The target was the peroxide-responsive transcriptional repressor PerR from Paenibacillus.

Target sequence: MDSRMEQALTKLKMTGVRMTPQRHAILAYLLKTMTHPTADEIYKALAPRFPSMSVATVYNNLKVFIEVHLVREMTYGDHSSRFDADMSDHYHALCEECGKLVDFAYKPLDDLERTAGIETGFLVKSHRVEVYGLCAECSSVRLTR

Starting minibinder sequence: RLFELTIPADLEPDENNGVLLYLDEEPFVYAYAKEDGTVEVIGPDDEEVTVPKGSTITIEVPQ

Here is the predicted structure of the unmutated complex.
């Protein structure tokens, strides 16, 4: 088991979510993939291992992970939602030209949450950061034009 | 196909921390030990069974 799975399981232990073999497989797939899959893509990848599992079951298990902030649902336009295992130690860059979504890591932003709490009076529970621009491929094309 | 799995007799009770049990080095079932000496086992098709610690169980894997 890689360290990302261990970190996720530690977080789940604190939330009281009951793990099942199906939930374990969904989470493991999300932690392994670099593609931010849809529920249908997760289902297709796992269906040979879980013949009785439906797409609806995949989505329902994802909703459990979303409720405890382990997975993030991302929707762009009218397209099907995509899912990412949100470990709060990485963020996303979106290419405005081709739509590529790329992960990046950054130090924990505890000061951001603390500052927001002081200024707003909120009990701050989480944050999300996305950056926007051009991916390396699209940026390279623009530079040569 | 039917598979046999022996539930470890030494699981500590913890309703919030299941133990993943493997079959042939693949993740197979989750086992939750309870205070009364039983273990709730959750299988690949979300099937649940409660058995004493140390029991051997049979799980059917659909073809």
């Amino acid at each position: 088991m890689d360290s990302r799975m261990e970190q996720a399981l530690t977080k789940l232990k604190m939330t009281g979510v009951r793990m099942t073999p199906q939930r374990h497989a969904i989470l493991a797939y999300l932690l392994k993939t670099m593609t931010h899959p849809t529920a249908d893509e997760i289902y297709k990848a796992l269906a040979p291992r879980f013949p009785s599992m439906s797409v609806a079951t995949v989505y329902n298990n994802l909703k459990v992970f979303i409720e405890v902030h382990l997975v993030r649902e991302m929707t762009y336009g009218d397209h099907s939602s995509r899912f990412d295992a949100d470990m709060s130690d990485h963020y996303h860059a979106l290419c405005e030209e081709c739509g590529k979504l790329v992960d990046f890591a950054y130090k924990p932003l505890d000061d951001l949450e603390r500052t927001a709490g002081i200024e707003t009076g909120f009990l701050v529970k989480s944050h999300r950061v996305e950056v926007y621009g051009l991916c390396a491929e699209c940026s390279s094309v623009r530079l040569t034009r | 196909r039917l598979f046999e799995l022996t539930i470890p007799a030494d699981l500590e009770p913890d309703e919030n921390n299941g133990v993943l049990l493997y079959l042939d080095e693949e993740p197979f079932v989750y086992a939750y030990a309870k205070e009364d000496g039983t273990v709730e086992v959750i299988g690949p098709d979300d099937e649940e069974v409660t058995v004493p610690k140390g029991s051997t169980i049979t799980i059917e894997v659909p073809q």

All structures and binding effects described here were predicted by computation, and none was measured.

In round 1, P27Q + G43K yielded a binder predicted to grip the target more firmly than the starting design. Binder loop residue P27 had rested against target H24 and made a backbone hydrogen bond to target R49, whereas Q27 only grazed R49. Position 43, in strand 4, stayed at the fringe of target P21. Elsewhere, binder E26 gained a backbone hydrogen bond to R49 and binder F28 settled against P21 and H24, while binder P44 and D45 lost contact with target F50 and S52, respectively. The benefit may have come from this rearrangement, but neither swap could be credited alone. The double variant became the template, the design on which further swaps were made.

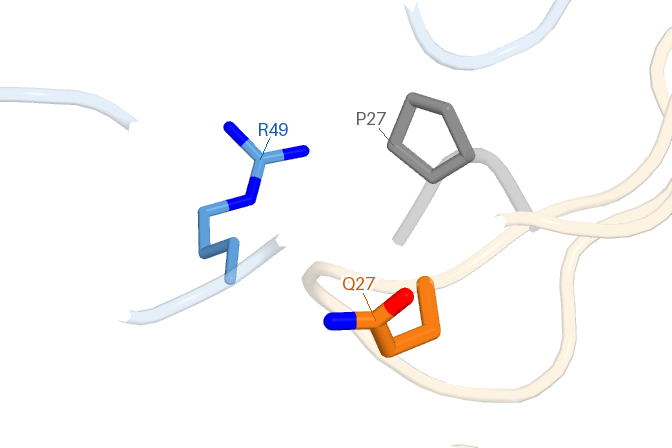
P27Q near target R49, with the old binder laid onto the new pose; in close-ups the old side chain is gray, the new one orange and the target's residues blue. Here and below, any dashes link polar atoms that lie close in one sampled model; a bond that most other predictions lack is treated as absent in the text.

In round 2, D46A left predicted affinity for the target about as it was. The aspartate, in binder strand 5, had hydrogen-bonded to target T20 and lain against T20 and Q22. Alanine kept only a glancing contact with Q22, but binder P44 regained its contact with target F50, which may have offset the loss. The template kept D46.

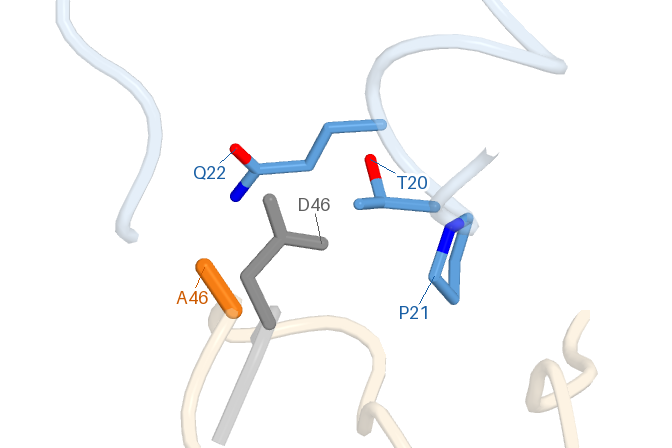
D46A with target T20, P21 and Q22.

Following F28E in round 3, the target was expected to be bound worse than by the template. The phenyl ring, in binder strand 3, had covered target P21 and H24; glutamate instead formed a salt bridge with target R49. Binder P44 picked up target F50, but binder Y30 lost its hydrogen bond to H24 and binder D46 let go of target T20. A new charge pair apparently could not make up for the nonpolar packing and hydrogen bonds that disappeared, and the swap was dropped.

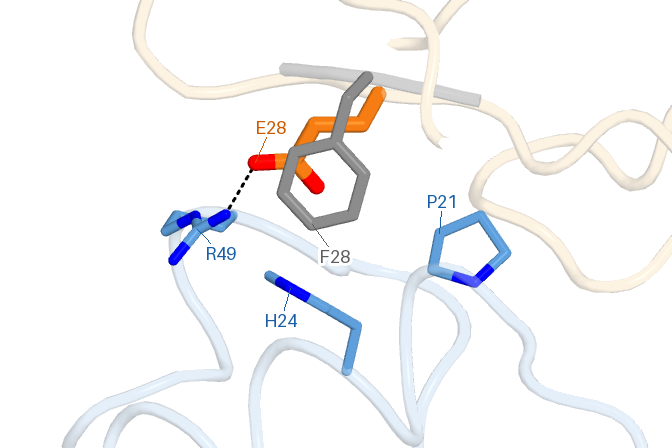
F28E with target P21, H24 and R49.

In round 4, E40W gave a binder modelled to hold the target less firmly than the template did. E40, in binder strand 4, had formed a salt bridge with target R18. Tryptophan lay against that arginine but offered no negative charge. Although binder E15 gained a salt bridge and a backbone hydrogen bond to R18, binder D46 lost its hold on target T20. The result suggested that a carboxylate suited this position better than a bulky ring, and E40 stayed.

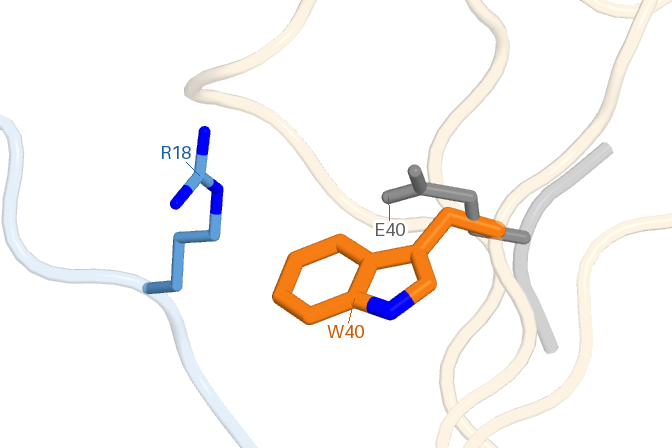
E40W with target R18.

In round 5, Y32N greatly weakened predicted affinity. Y32, in binder strand 3, had leaned on target R18 and hydrogen-bonded to the backbone of target M19. With asparagine, the binder could not be placed on the target with confidence. Asparagine can also form hydrogen bonds, but it probably lacked both the reach to find that backbone and the broad face to support the arginine. The template was unchanged.

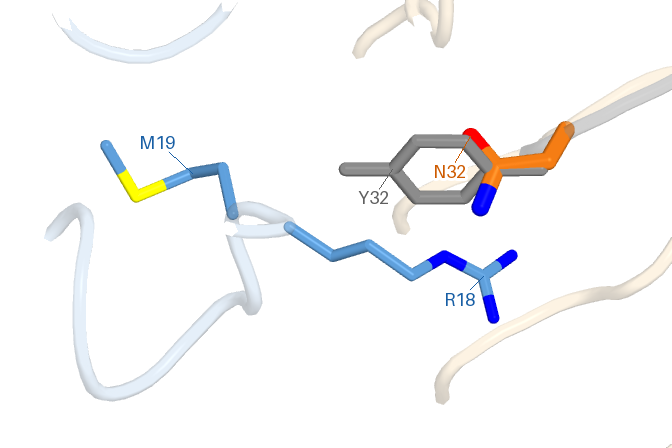
Y32N with target R18 and M19, the variant laid onto the template's pose.

After Y30H in round 6, the target was predicted to be bound far worse than by the template. Y30, also in binder strand 3, had nestled among target M19, T20, P21 and H24, with a hydrogen bond to H24. The histidine variant had no reliable binding geometry. Its smaller, more polar ring presumably could not fill the space or reproduce the hydrogen bond, and Y30 was retained.

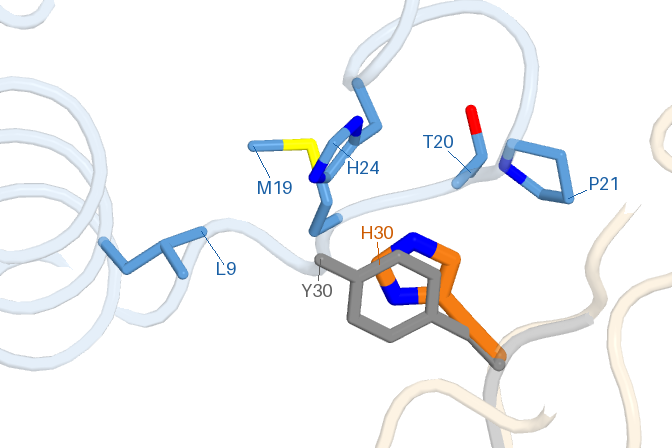
Y30H with target L9, M19, T20, P21 and H24.

In round 7, E48R produced a binder computed to grip the target far less firmly than the template. E48, in binder strand 5, only brushed target R18 in the template, though it had formed a salt bridge with it in the starting design. The variant docked differently, with its new arginine hydrogen-bonded to the backbone of target R49. Placing a positive charge near R18 may have disfavored the original arrangement. The swap was discarded.

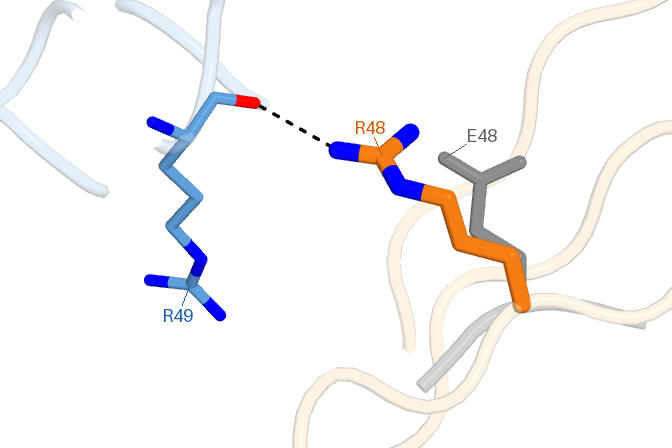
E48R with target R49, the old binder laid onto the new pose.

In round 8, Q27Y + I42V left predicted affinity essentially unchanged. In the binder loop, Y27 rested on target R49, which glutamine had hardly reached. In strand 4, V42 lay against target T20 and P21, as isoleucine had. Binder E48 also gained a salt bridge with target R18, and binder P62 met target P51. The contacts did not explain why these additions brought no net gain, and the pair was not carried forward.

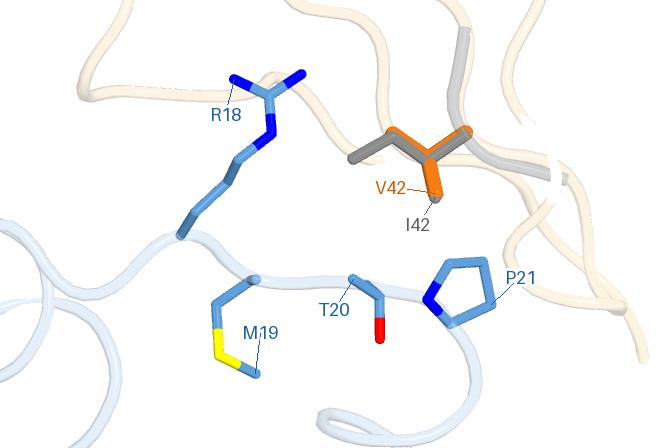
I42V with target R18, M19, T20 and P21.

Following D46V in round 9, the target was expected to be bound far worse than by the template. The swap removed the strand 5 carboxylate beside target T20 and Q22, and no dependable model of the complex emerged. Since alanine had been tolerated here, losing the hydrogen bond to T20 was unlikely to be the whole cause. More plausibly, the branched, nonpolar valine crowded this polar spot or disturbed the binder's local backbone. D46 remained.

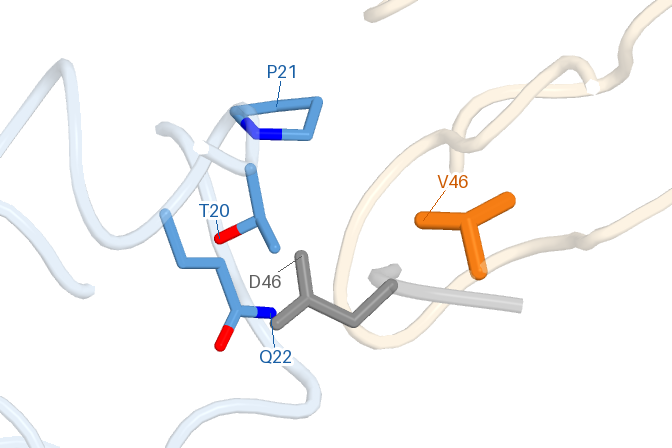
D46V with target T20, P21 and Q22, the variant laid onto the template's pose.

In round 10, F28L yielded a binder predicted to grip the target more firmly than the template. From strand 3, leucine covered target P21 and H24 just as phenylalanine had, so the identity of its partners did not explain the gain. Leucine preserved the nonpolar character that glutamate had removed, and its smaller, more adaptable shape may have fitted the two target rings better. This variant became the template.

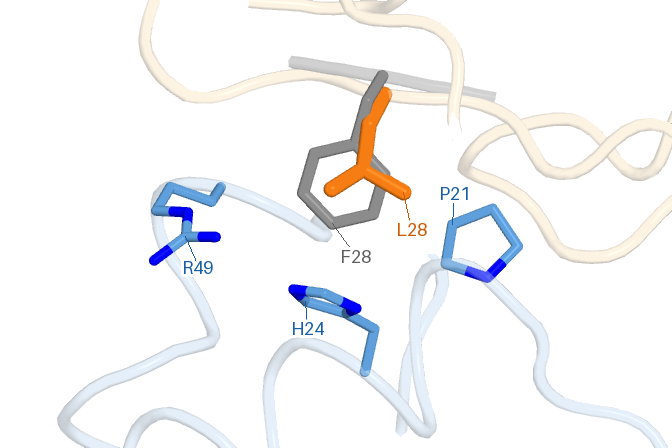
F28L with target P21, H24 and R49.

In round 11, Q27Y improved predicted affinity for the target. In the current template, binder loop residue Q27 had hydrogen-bonded to the backbone of target R49. Tyrosine traded that bond for packing against R49, and binder P62 came to rest on target P51. An aromatic ring offers a good surface for arginine's long chain and flat charged group, which probably helped. The same swap had brought no gain in round 8, alongside F28 and V42, so its value appeared to depend on the rest of the binder. Y27 joined the template.

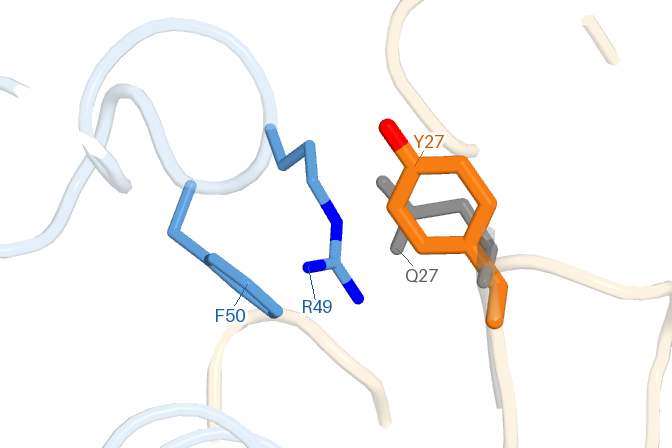
Q27Y with target R49 and F50.

After I42V in round 12, the target was predicted to be bound about as well as by the template. Both side chains reached from binder strand 4 to target T20 and P21. Valine is one carbon smaller but similarly branched and nonpolar, which seemed sufficient for this patch. The template kept I42.

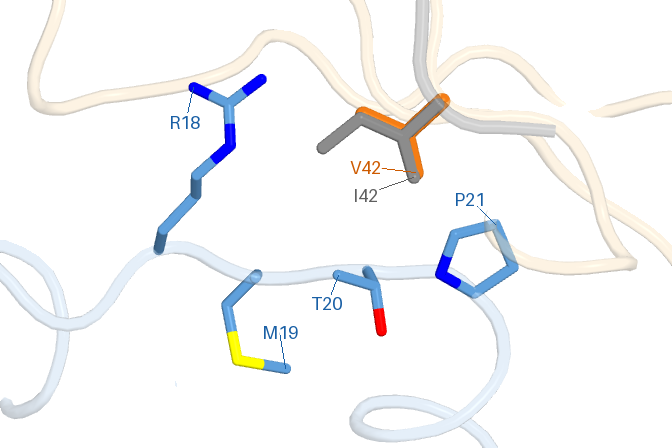
I42V beside target R18, M19, T20 and P21.

In round 13, K43I gave a binder modelled to hold the target far less firmly than the template did. Neither side chain at this strand 4 position did more than skim target P21, but the neighboring binder residue P44 lost its backbone hydrogen bond to target Q22. Unlike the glycine and lysine seen here earlier, isoleucine branches close to the main chain, so it may have shifted the backbone that positioned P44. K43 stayed.

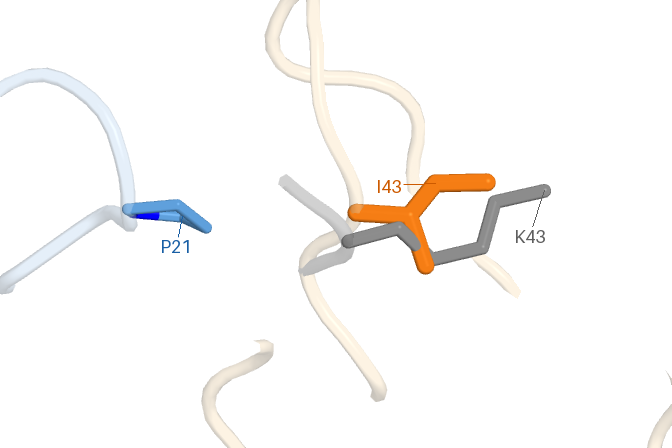
K43I with target P21.

In round 14, P62R sharply weakened predicted affinity. P62, in the loop at the binder's C-terminal end, had sat against target P51, and the arginine variant could not be docked convincingly. A long, flexible, charged side chain may have been a poor match for that proline, or been repelled by nearby target R49. Earlier templates had docked without the P51 contact, so its loss alone hardly explained the size of the effect. The swap was dropped.

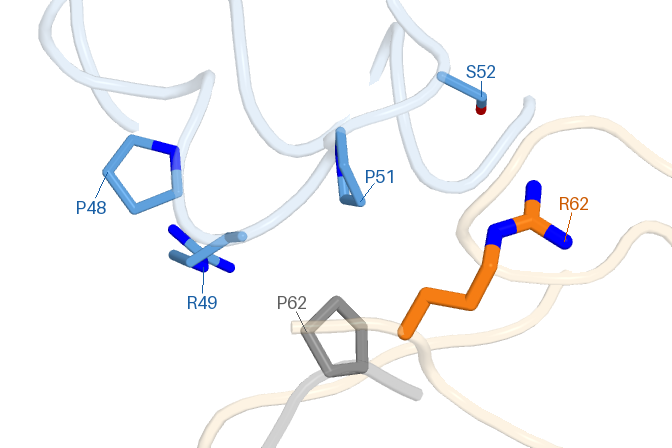
P62R with target P48, R49, P51 and S52, the variant laid onto the template's pose.

Following E15D in round 15, the target was expected to be bound about as well as by the template. This binder loop residue made only marginal contact with target R18 before and after the swap. Shortening a peripheral side chain while preserving its charge apparently mattered little, and E15 was kept.

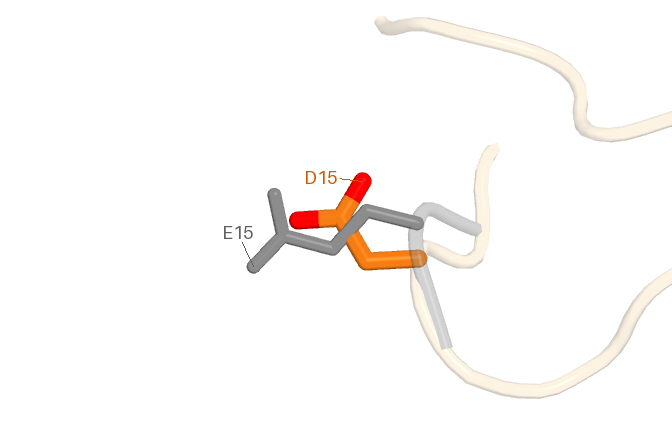
E15D, with no target residue close enough to be drawn.

In round 16, Y32I + I42W yielded a binder predicted to grip the target far less firmly than the template. Binder Y32, in strand 3, had engaged target R18 and the M19 backbone, while binder I42, in strand 4, had covered target T20 and P21. The variant had no trustworthy placement. Isoleucine could not supply tyrosine's side-chain hydrogen bond, and tryptophan may have been too large for a site that accepted isoleucine or valine, but the two effects could not be separated. Neither swap was kept.

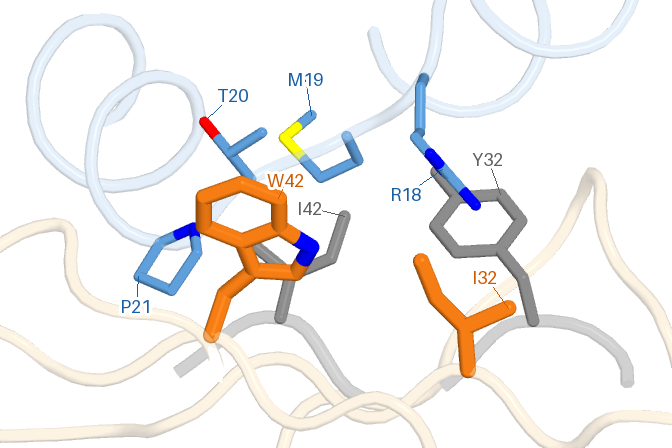
Y32I + I42W with target R18, M19, T20 and P21.

The best design overall was the template from round 11. It differed from the starting binder by P27Y + F28L + G43K and was predicted to bind far better, through a confidently modelled interface.

Final sequence: RLFELTIPADLEPDENNGVLLYLDEEYLVYAYAKEDGTVEVIKPDDEEVTVPKGSTITIEVPQ

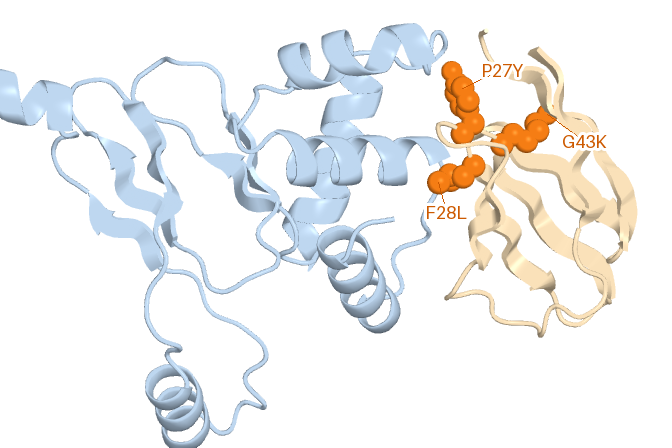
The whole final complex, with the target pale blue, the binder pale orange and the side chains that differ from the start as orange spheres.

Taken together, the predictions favored a binder whose strands covered the target from R18 to H24. Tyrosines at binder positions 30 and 32 appeared central, each combining ring packing with a hydrogen bond. Around them, medium-sized nonpolar side chains suited the surface near target P21: leucine at 28, and isoleucine or valine at 42. Target R18 was best served by an acidic partner at binder position 40, while target T20 and Q22 accepted aspartate or alanine at 46. At the target's R49 to P51 segment, the predictions favored tyrosine at binder position 27, in the company of L28, and proline at 62. Backbone hydrogen bonds from binder E26 to target R49 and from binder P44 to target Q22, with binder N17 against target K13, completed the interface.

The predictions disfavored smaller replacements for the tyrosines at binder positions 30 and 32, glutamate at 28, tryptophan at 40, arginine at 48 or 62, and the beta-branched residues tried at 43 and 46. Positions 43 and 48 called for care even though they made little direct contact with the target.